The target is the UPF0102 protein A3H44_12025 from Gammaproteobacteria.

Target sequence: MNPRSNPIRIEPSRRRAFGEAQERAAADYLVAQGLQMICANFQCKLGEIDLIMRSPTSLIFVEVRYRRSTAYGTPAESVNYRKQLKLMRTAQSYLKSLQLTNRIPCRFDILGISPGPQPGSLSFDWIQGAFDMG

Starting binder sequence: MKRRRSLRTNMRTKSFLFEGKLVQINIFPEYKEDGKDVYKVIIYIDGERKKVEYPKNLDEAFEKVEKLVNE

Predicted structure:
């Protein structure tokens, strides 16, 4: 079925390739954990979302963050309230563009990436459900 | 004072290579005890469940990983 040019155009934010090695590593890690890749670098005038992934039950909006050191503290040190609001508004725009508003469970995850204990390796710190749609 | 909405997690997973082995630590918030957070952590090495711990802080979980990998 070819995609139609209809009046209500769904325009996924698209970049030709992952622009950053960290986001590529993040996507590969999350796919290895069982998630399905939907979109990278979704952008609209309200903001951007690093990765959009899917589980069997939920659509997952992922903020990828690089950290120089490991930290086990609360996520408040990673994503402040203003950033959370921006992500929520951007996600709502994505859902509206696909007519999915209120039709699919959603959550926001944070994926921290830092240098691993072995040289050249990465450490992943995946916080599931870091905040919700509010 | 505004009630802040802290970030809540159902599960936190830390994954990394250590001494050639894949370490995965699943961290679950459990409850508060005497006003302090209590965590349950499950440590996997190369996909094998090795230990269930209730550390006082998450840095203690890392110290136990070092011992488990060297056994």
């Amino acid at each position: 079925m070819n995609p139609r040019s209809n009046p209500i155009r769904i325009e996924p934010s698209r970049r030709r390739a992952f622009g950053e090695a960290q986001e590529r590593a993040a996507a590969d890690y999350l796919v290895a954990q069982g998630l399905q890749m939907i979109c990278a670098n979704f952008q609209c005038k309200l903001g951007e979302i690093d990765l959009i992934m899917r589980s069997p039950t939920s659509l997952i909006f992922v903020e990828v963050r690089y950290r120089r050191s490991t930290a086990y503290g609360t996520p408040a040190e990673s994503v402040n309230y203003r950033k959370q609001l921006k992500l929520m508004r951007t996600a709502q725009s994505y859902l509206k563009s696909l007519q999915l508003t209120n039709r699919i469970p959603c959550r926001f995850d944070i994926l921290g990436i830092s240098p691993g204990p072995q040289p050249g390796s990465l450490s992943f710190d995946w916080i599931q459900g870091a905040f919700d749609m509010g | 004072m505004k009630r802040r909405r802290s970030l809540r997690t159902n599960m936190r997973t830390k994954s990394f290579l250590f001494e050639g082995k894949l370490v995965q630590i699943n961290i679950f918030p459990e409850y508060k005890e005497d006003g302090k957070d209590v965590y349950k952590v499950i440590i996997y090495i190369d996909g094998e469940r090795k230990k269930v711990e209730y550390p006082k802080n998450l840095d203690e979980a890392f110290e136990k990983v070092e011992k488990l990998v060297n056994e």

All structures and outcomes described here were predicted by a model, and none was measured in an experiment.

## Step 1: R5Q/K14L/F16Q/D59E

R5Q/K14L/F16Q/D59E lowered computed binding relative to the starting design, which remained the reference. On the binder's first strand, L14 settled against target Y72 and D125, which lysine had only grazed. Q16 kept the phenylalanine's contacts with target P117 and S123 and added hydrogen bonds to Y72 and S123. However, binder G20 lost its backbone hydrogen bond to target Q118, and positions 5 and 59 lost faint contacts. The new polar bonds may not have repaid those losses and the cost of taking glutamine out of water.

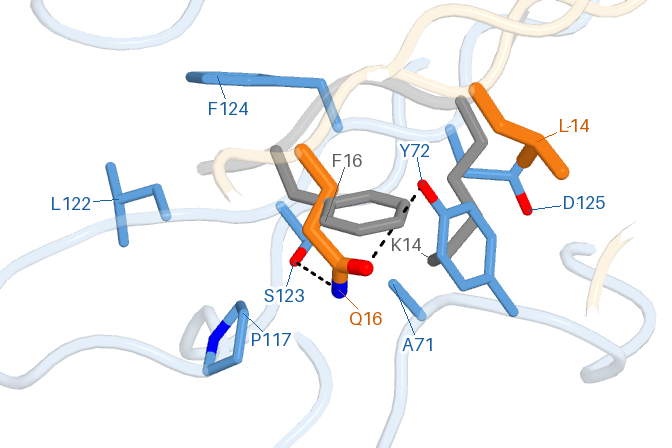
F16Q and K14L, with old side chains in gray, new ones in orange and target residues, including Y72, P117, S123 and D125, in blue. In every panel, a dashed line is a polar contact in that particular model; some don't hold up in repeat predictions, and the text doesn't count them.

## Step 2: N10P/K14I/F16Y

N10P/K14I/F16Y was predicted to bind more tightly and became the reference. In the loop before the first strand, binder P10 made a backbone hydrogen bond with target Q128, which asparagine had hardly reached. I14 rested on target D125, replacing lysine's glancing contacts, while Y16 kept an aromatic ring against target P117 and S123. Proline restricts the backbone and isoleucine favors strands, so a better-ordered binding segment is plausible, though no single mutation can be credited.

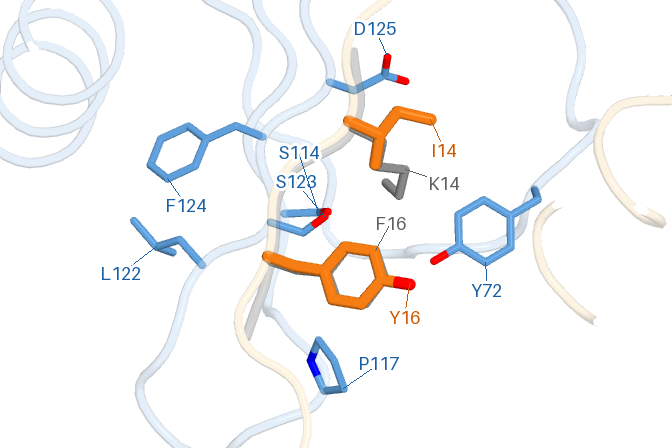
F16Y and K14I beside target Y72, P117, S123 and D125.

## Step 3: R12Y/F62L

R12Y/F62L brought a large predicted loss and was dropped. The variant could not be placed reliably on the target. In the reference, strand residue R12 formed a salt bridge with target D125 and lay against I127, while the binder's helix residue F62 rested on target Y72. Tyrosine cannot replace that charge pair, a likely cost, although the smaller leucine may also have contributed.

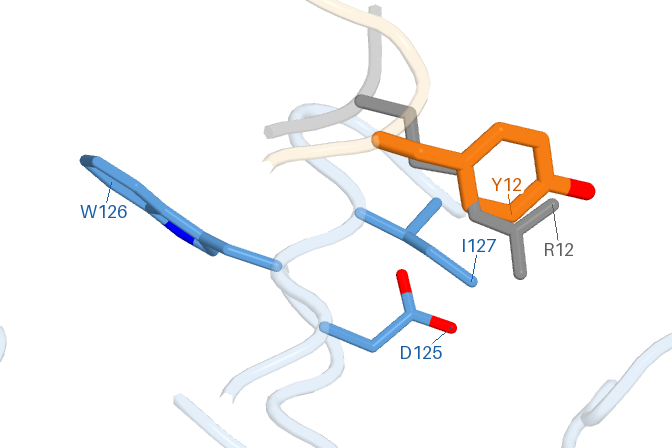
R12Y laid onto the reference pose, near target D125, W126 and I127.

## Step 4: M1G/M11N/F18E/D59E

M1G/M11N/F18E/D59E underperformed in silico, and the reference stood. Binder N11 preserved the main-chain hydrogen bond to target Q128, and residue 1 stayed out of the interface. At the end of the first strand, E18 only brushed target P117, where phenylalanine had sat firmly. E59 lost a marginal contact with target G73, while binder P10 gained one with target I127. These mixed changes did not single out a cause.

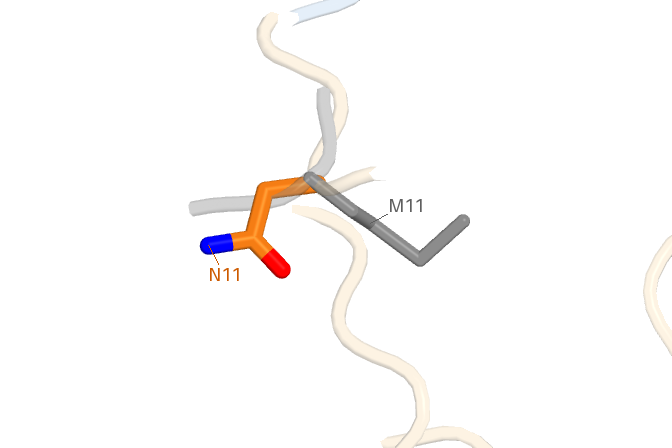
M11N, with no target residue close enough to be drawn.

## Step 5: M11N/F62Y

M11N/F62Y was predicted to destabilize the complex and was not kept. Binder N11 again held its backbone bond, but Y62 lay against target G73 and P75 instead of Y72, and the binder shifted. Binder I14 and V69 now met target Y72 and binder P10 met target I127, while T13 lost its packing against target W126. The added hydroxyl may have favored this different seating.

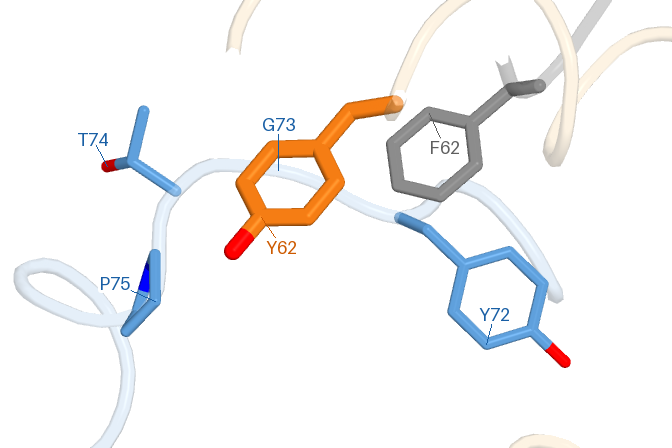
F62Y near target Y72, G73 and P75, with the old binder laid onto the new pose.

## Step 6: M11E/Y16R/F62L

With M11E/Y16R/F62L, computed binding fell sharply, and the variant was discarded. No dependable bound arrangement emerged. Two binder rings had gone at once, Y16 from target P117 and S123, and F62 from target Y72. A flexible, charged arginine is probably a poor substitute for a ring lying on proline, but its effect could not be separated from the other mutations.

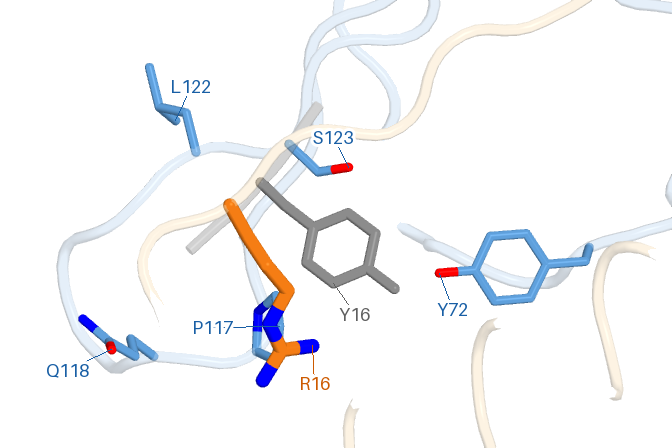
Y16R laid onto the reference pose, near target Y72, P117 and S123.

## Step 7: D59K/F62M

D59K/F62M left computed binding about the same, so the reference was retained. On the binder's helix, K59 lost aspartate's faint contact with target G73, and M62 only skimmed target Y72 and G73. Binder E66 gained a contact with target A71, which may have compensated. A ring at position 62 was evidently dispensable in this combination.

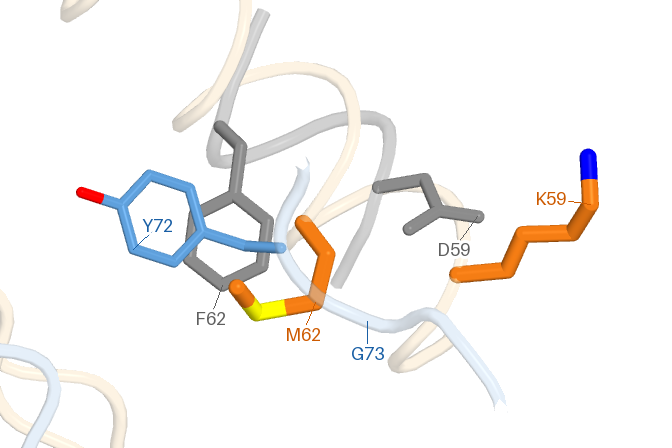
F62M and D59K near target Y72 and G73, with the old binder laid onto the new pose.

## Step 8: T13D/F62V

T13D/F62V was predicted to bind more weakly and was set aside. Binder D13 kept threonine's backbone bond and packing with target W126 and added a hydrogen bond to Q128, while V62 still reached target Y72. Nearby, binder S15 lost its hydrogen bond to target Y29. That loss, a charge beside tryptophan or valine's smaller surface could each have outweighed the extra bond.

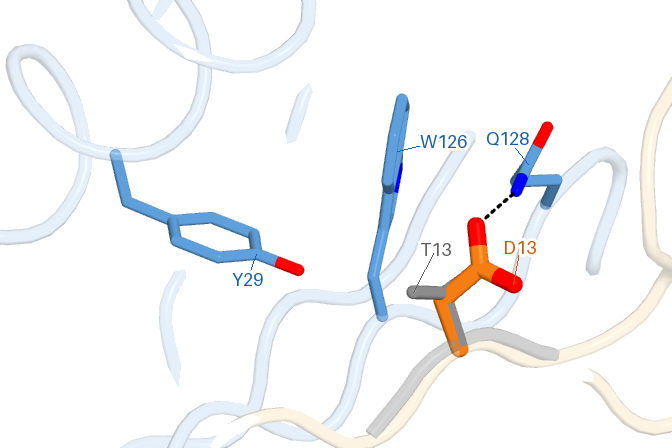
T13D beside target Y29, W126 and Q128.

## Step 9: M11N/S15T/F18E/E19Q

M11N/S15T/F18E/E19Q produced a predicted gain, and all four mutations entered the reference. Like serine, binder T15 hydrogen-bonded to and lay against target Y29 while pairing with the backbone of F124. Loop residue Q19 gained a backbone hydrogen bond with target Q118, although E18 gave up target P117. Binder P10 and I14 added contacts with target I127 and Y72, respectively, and T13 bonded to target Q128.

M11N and F18E had been part of a predicted loss in step 4, which points toward S15T or E19Q without isolating either. Threonine may have steadied the strand while preserving the hydroxyl.

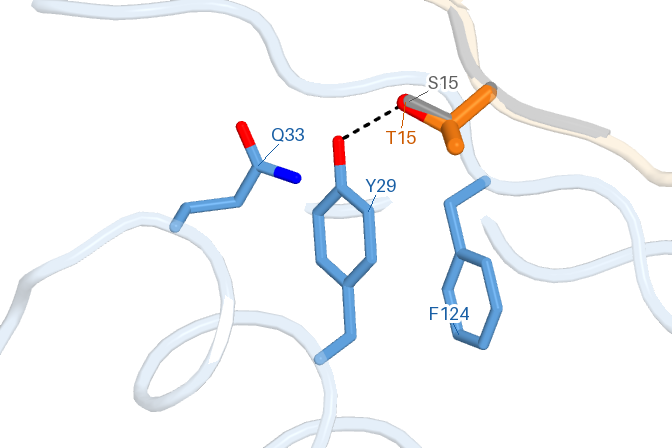
S15T beside target Y29, Q33 and F124.

## Step 10: R4W/R12M/T15E/Q24S

R4W/R12M/T15E/Q24S badly underperformed the new reference in silico and went no further. Its position on the target was too uncertain to interpret. Methionine removed the charge that had paired with target D125, and glutamate replaced the hydroxyl that had bonded to target Y29. On the second strand, serine shortened the side chain that had reached target Q33. Any of these could have mattered, whereas binder R4 had held no lasting contact.

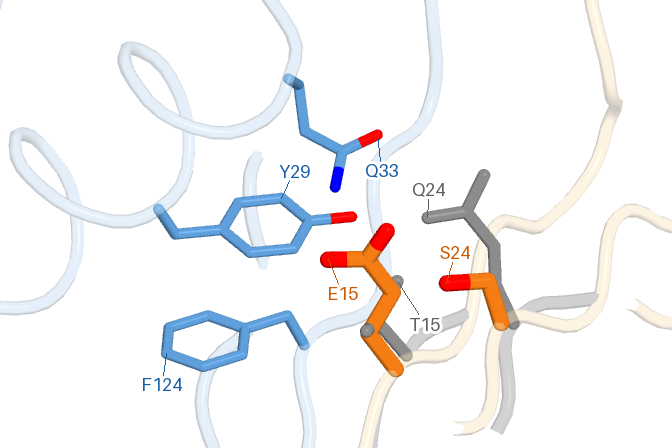
T15E and Q24S laid onto the reference pose, near target Y29, Q33 and F124.

## Step 11: R12L/Y16V/E18P/F62L

R12L/Y16V/E18P/F62L was predicted to destabilize the complex severely and was rejected. The model found no convincing placement for it. The mutations removed the arginine facing target D125 and the rings facing target P117 and Y72, and put a proline into the strand. Like the earlier replacements of binder R12, this suggested that the salt bridge matters, though each had come with other mutations.

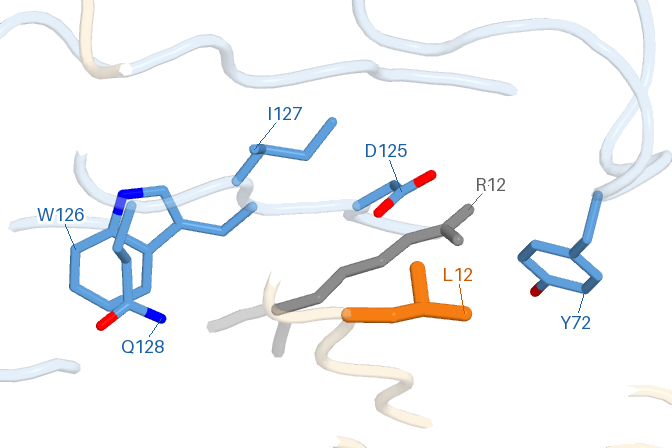
R12L laid onto the reference pose, near target Y72, D125 and I127.

## Step 12: I14V/Y16F/Q24Y/F62W

Computed binding dropped steeply with I14V/Y16F/Q24Y/F62W, leaving the reference in place. The shorter binder V14 kept target D125 but lost Y72, and Y24 merely grazed target Q33, where glutamine had made a hydrogen bond. Binder F16 and W62 retained the old contacts and added target Y72 and G73, respectively. The extra aromatic contact apparently did not make up for what was lost, though the contacts only partly explained so large a drop.

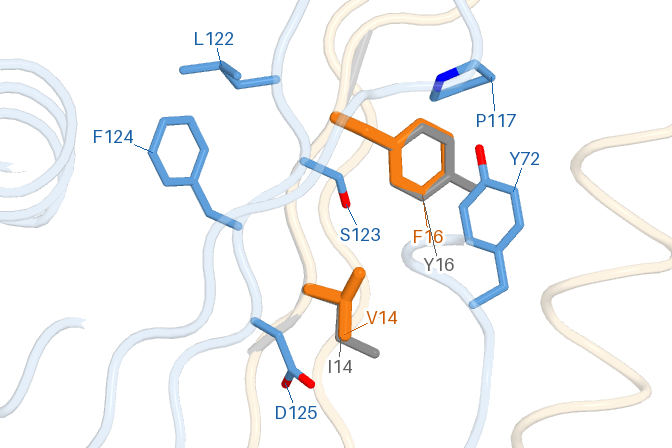
Y16F and I14V beside target Y72, P117, S123 and D125.

## Step 13: L17V/Y39M

L17V/Y39M outperformed the reference in silico and replaced it. Binder V17, like leucine, made only light contact with target P117, Q118 and S121, now also brushing L122. Position 39, on the fourth strand, had no persistent target contact before or after. The contacts did not explain the gain, though valine's preference for strands is one possibility.

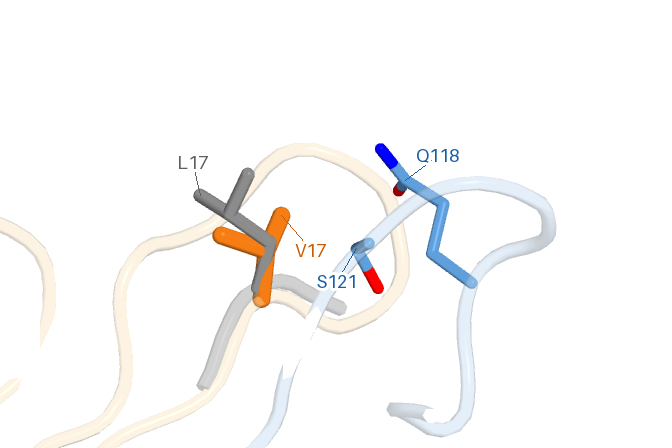
L17V beside target Q118 and S121.

## Step 14: L7S/V38I/K51A

L7S/V38I/K51A made no appreciable difference to computed binding and was not adopted. These positions, in the binder's opening loop and its fourth and fifth strands, did not engage the target with either set of side chains.

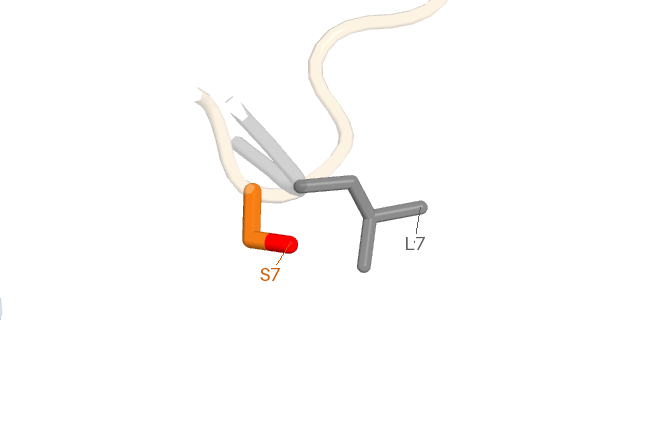
L7S, with no target residue within drawing range.

## Step 15: P29Y/K32D

P29Y/K32D performed on a par with the reference in silico and was left behind. Neither the binder's loop position 29 nor its third-strand position 32 held on to the target in either form. Binder P10 lost its contact with target I127, suggesting that this contact contributed little.

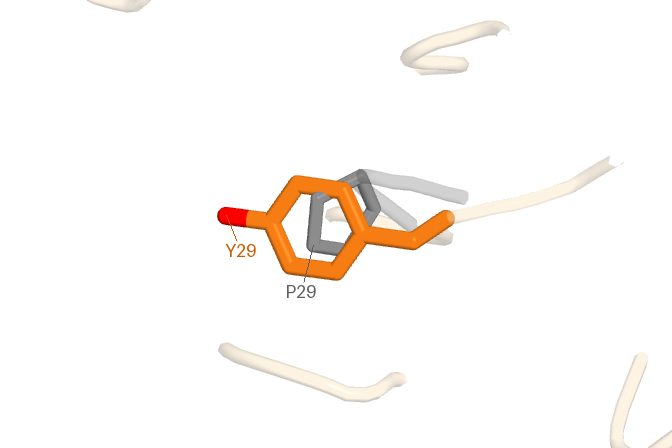
Binder mutation P29Y, with no target residue near enough to show.

## Step 16: S6N/K36E

Predicted binding held steady with S6N/K36E, and the reference was unchanged. Both sites, in the opening loop and fourth strand, remained outside the interface. Binder R12 gained a hydrogen bond to the backbone of target G73 without evident benefit.

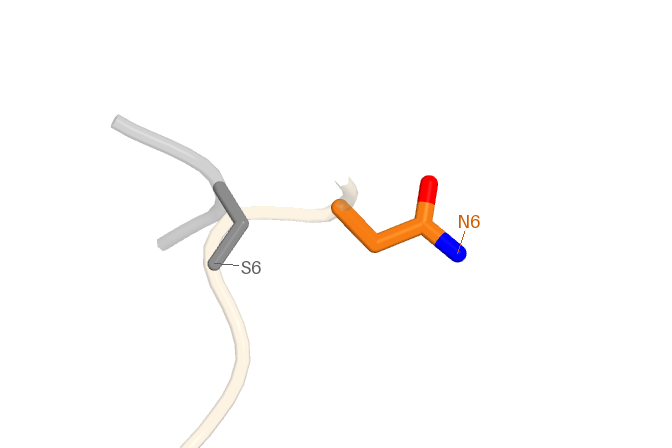
S6N, with no target residue close enough to appear.

## Step 17: K2Y/N11V/T13I/T15L

K2Y/N11V/T13I/T15L was predicted to bind far more weakly and was discarded. Its bound arrangement could not be established. In the reference, binder K2 was free of the target and N11 bonded through its backbone, while T13 and T15 hydrogen-bonded to target Q128 and Y29, respectively. Isoleucine and leucine remove those hydroxyls and add bulk, which may have disrupted the strand pairing.

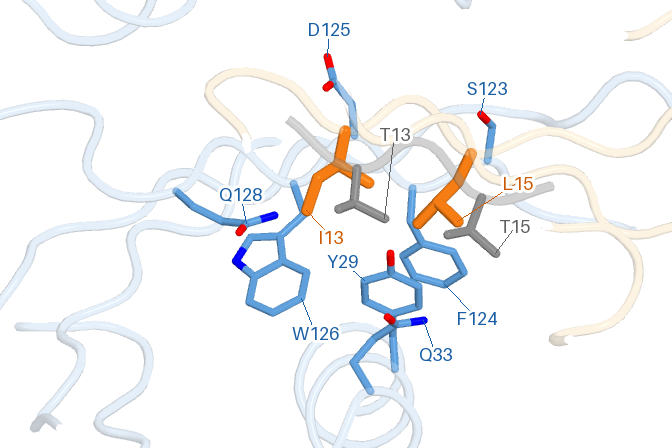
T13I and T15L laid onto the reference pose, near target Y29, F124, W126 and Q128.

## Step 18: L7S/I25L/E53I

L7S/I25L/E53I gave neither a predicted gain nor a loss and was not carried forward. These sites in the binder's opening loop and second and fifth strands lacked stable target contacts before and after, consistent with the flat result.

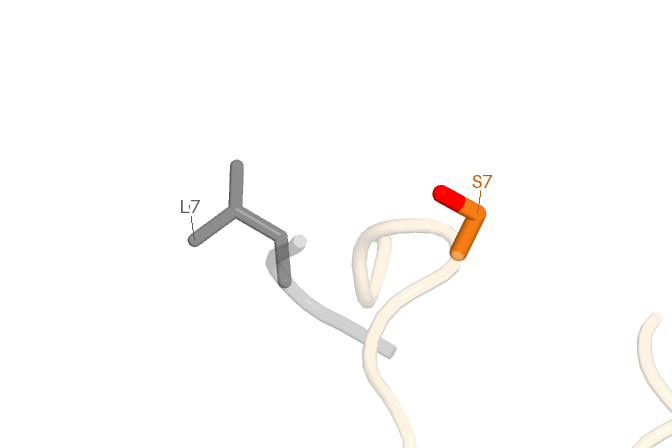
L7S, with the old binder laid onto the new pose and no target residue near enough to draw.

## The resulting design

The best design came from step 13 and was predicted to bind far more tightly than the start. It carried N10P/M11N/K14I/S15T/F16Y/L17V/F18E/E19Q/Y39M.

Final binder sequence: MKRRRSLRTPNRTITYVEQGKLVQINIFPEYKEDGKDVMKVIIYIDGERKKVEYPKNLDEAFEKVEKLVNE

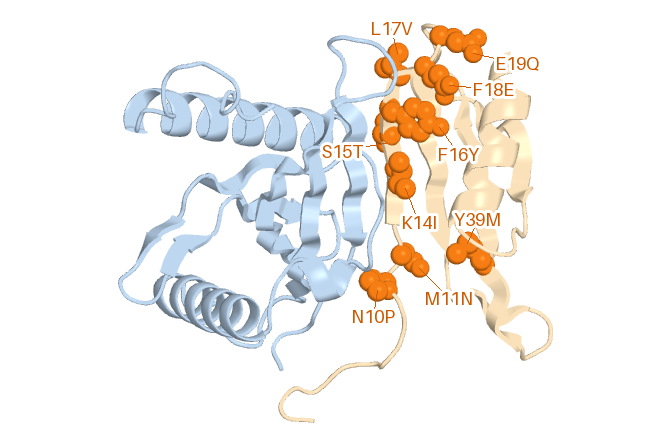
The final complex, with the target in pale blue, the binder in pale orange and side chains that differ from the start as orange spheres.

## What the predictions favor

The predictions favor a binder whose residues 11, 13 and 15 pair backbone to backbone with target Q128, W126 and F124. Small hydroxyl-bearing side chains suit 13 and 15, where threonines bonded to target Q128 and Y29. On the strand's other face, the preferred residues are arginine at 12 for target D125 and I127, isoleucine at 14 for target Y72 and D125, and an aromatic ring at 16 for target P117 and S123. Around that core, binder G20 and Q24 hydrogen-bonded to target Q118 and Q33, and L58 and F62 covered target Y72. Methionine was the only replacement at 62 that came without a predicted loss.

The predictions argue against removing binder R12 or Q24, putting charged or larger hydrophobic residues at 13 or 15, and giving up the ring at 16, although all of these preferences are inferred from combined mutations. Steps confined to positions away from the interface left computed binding about where it was.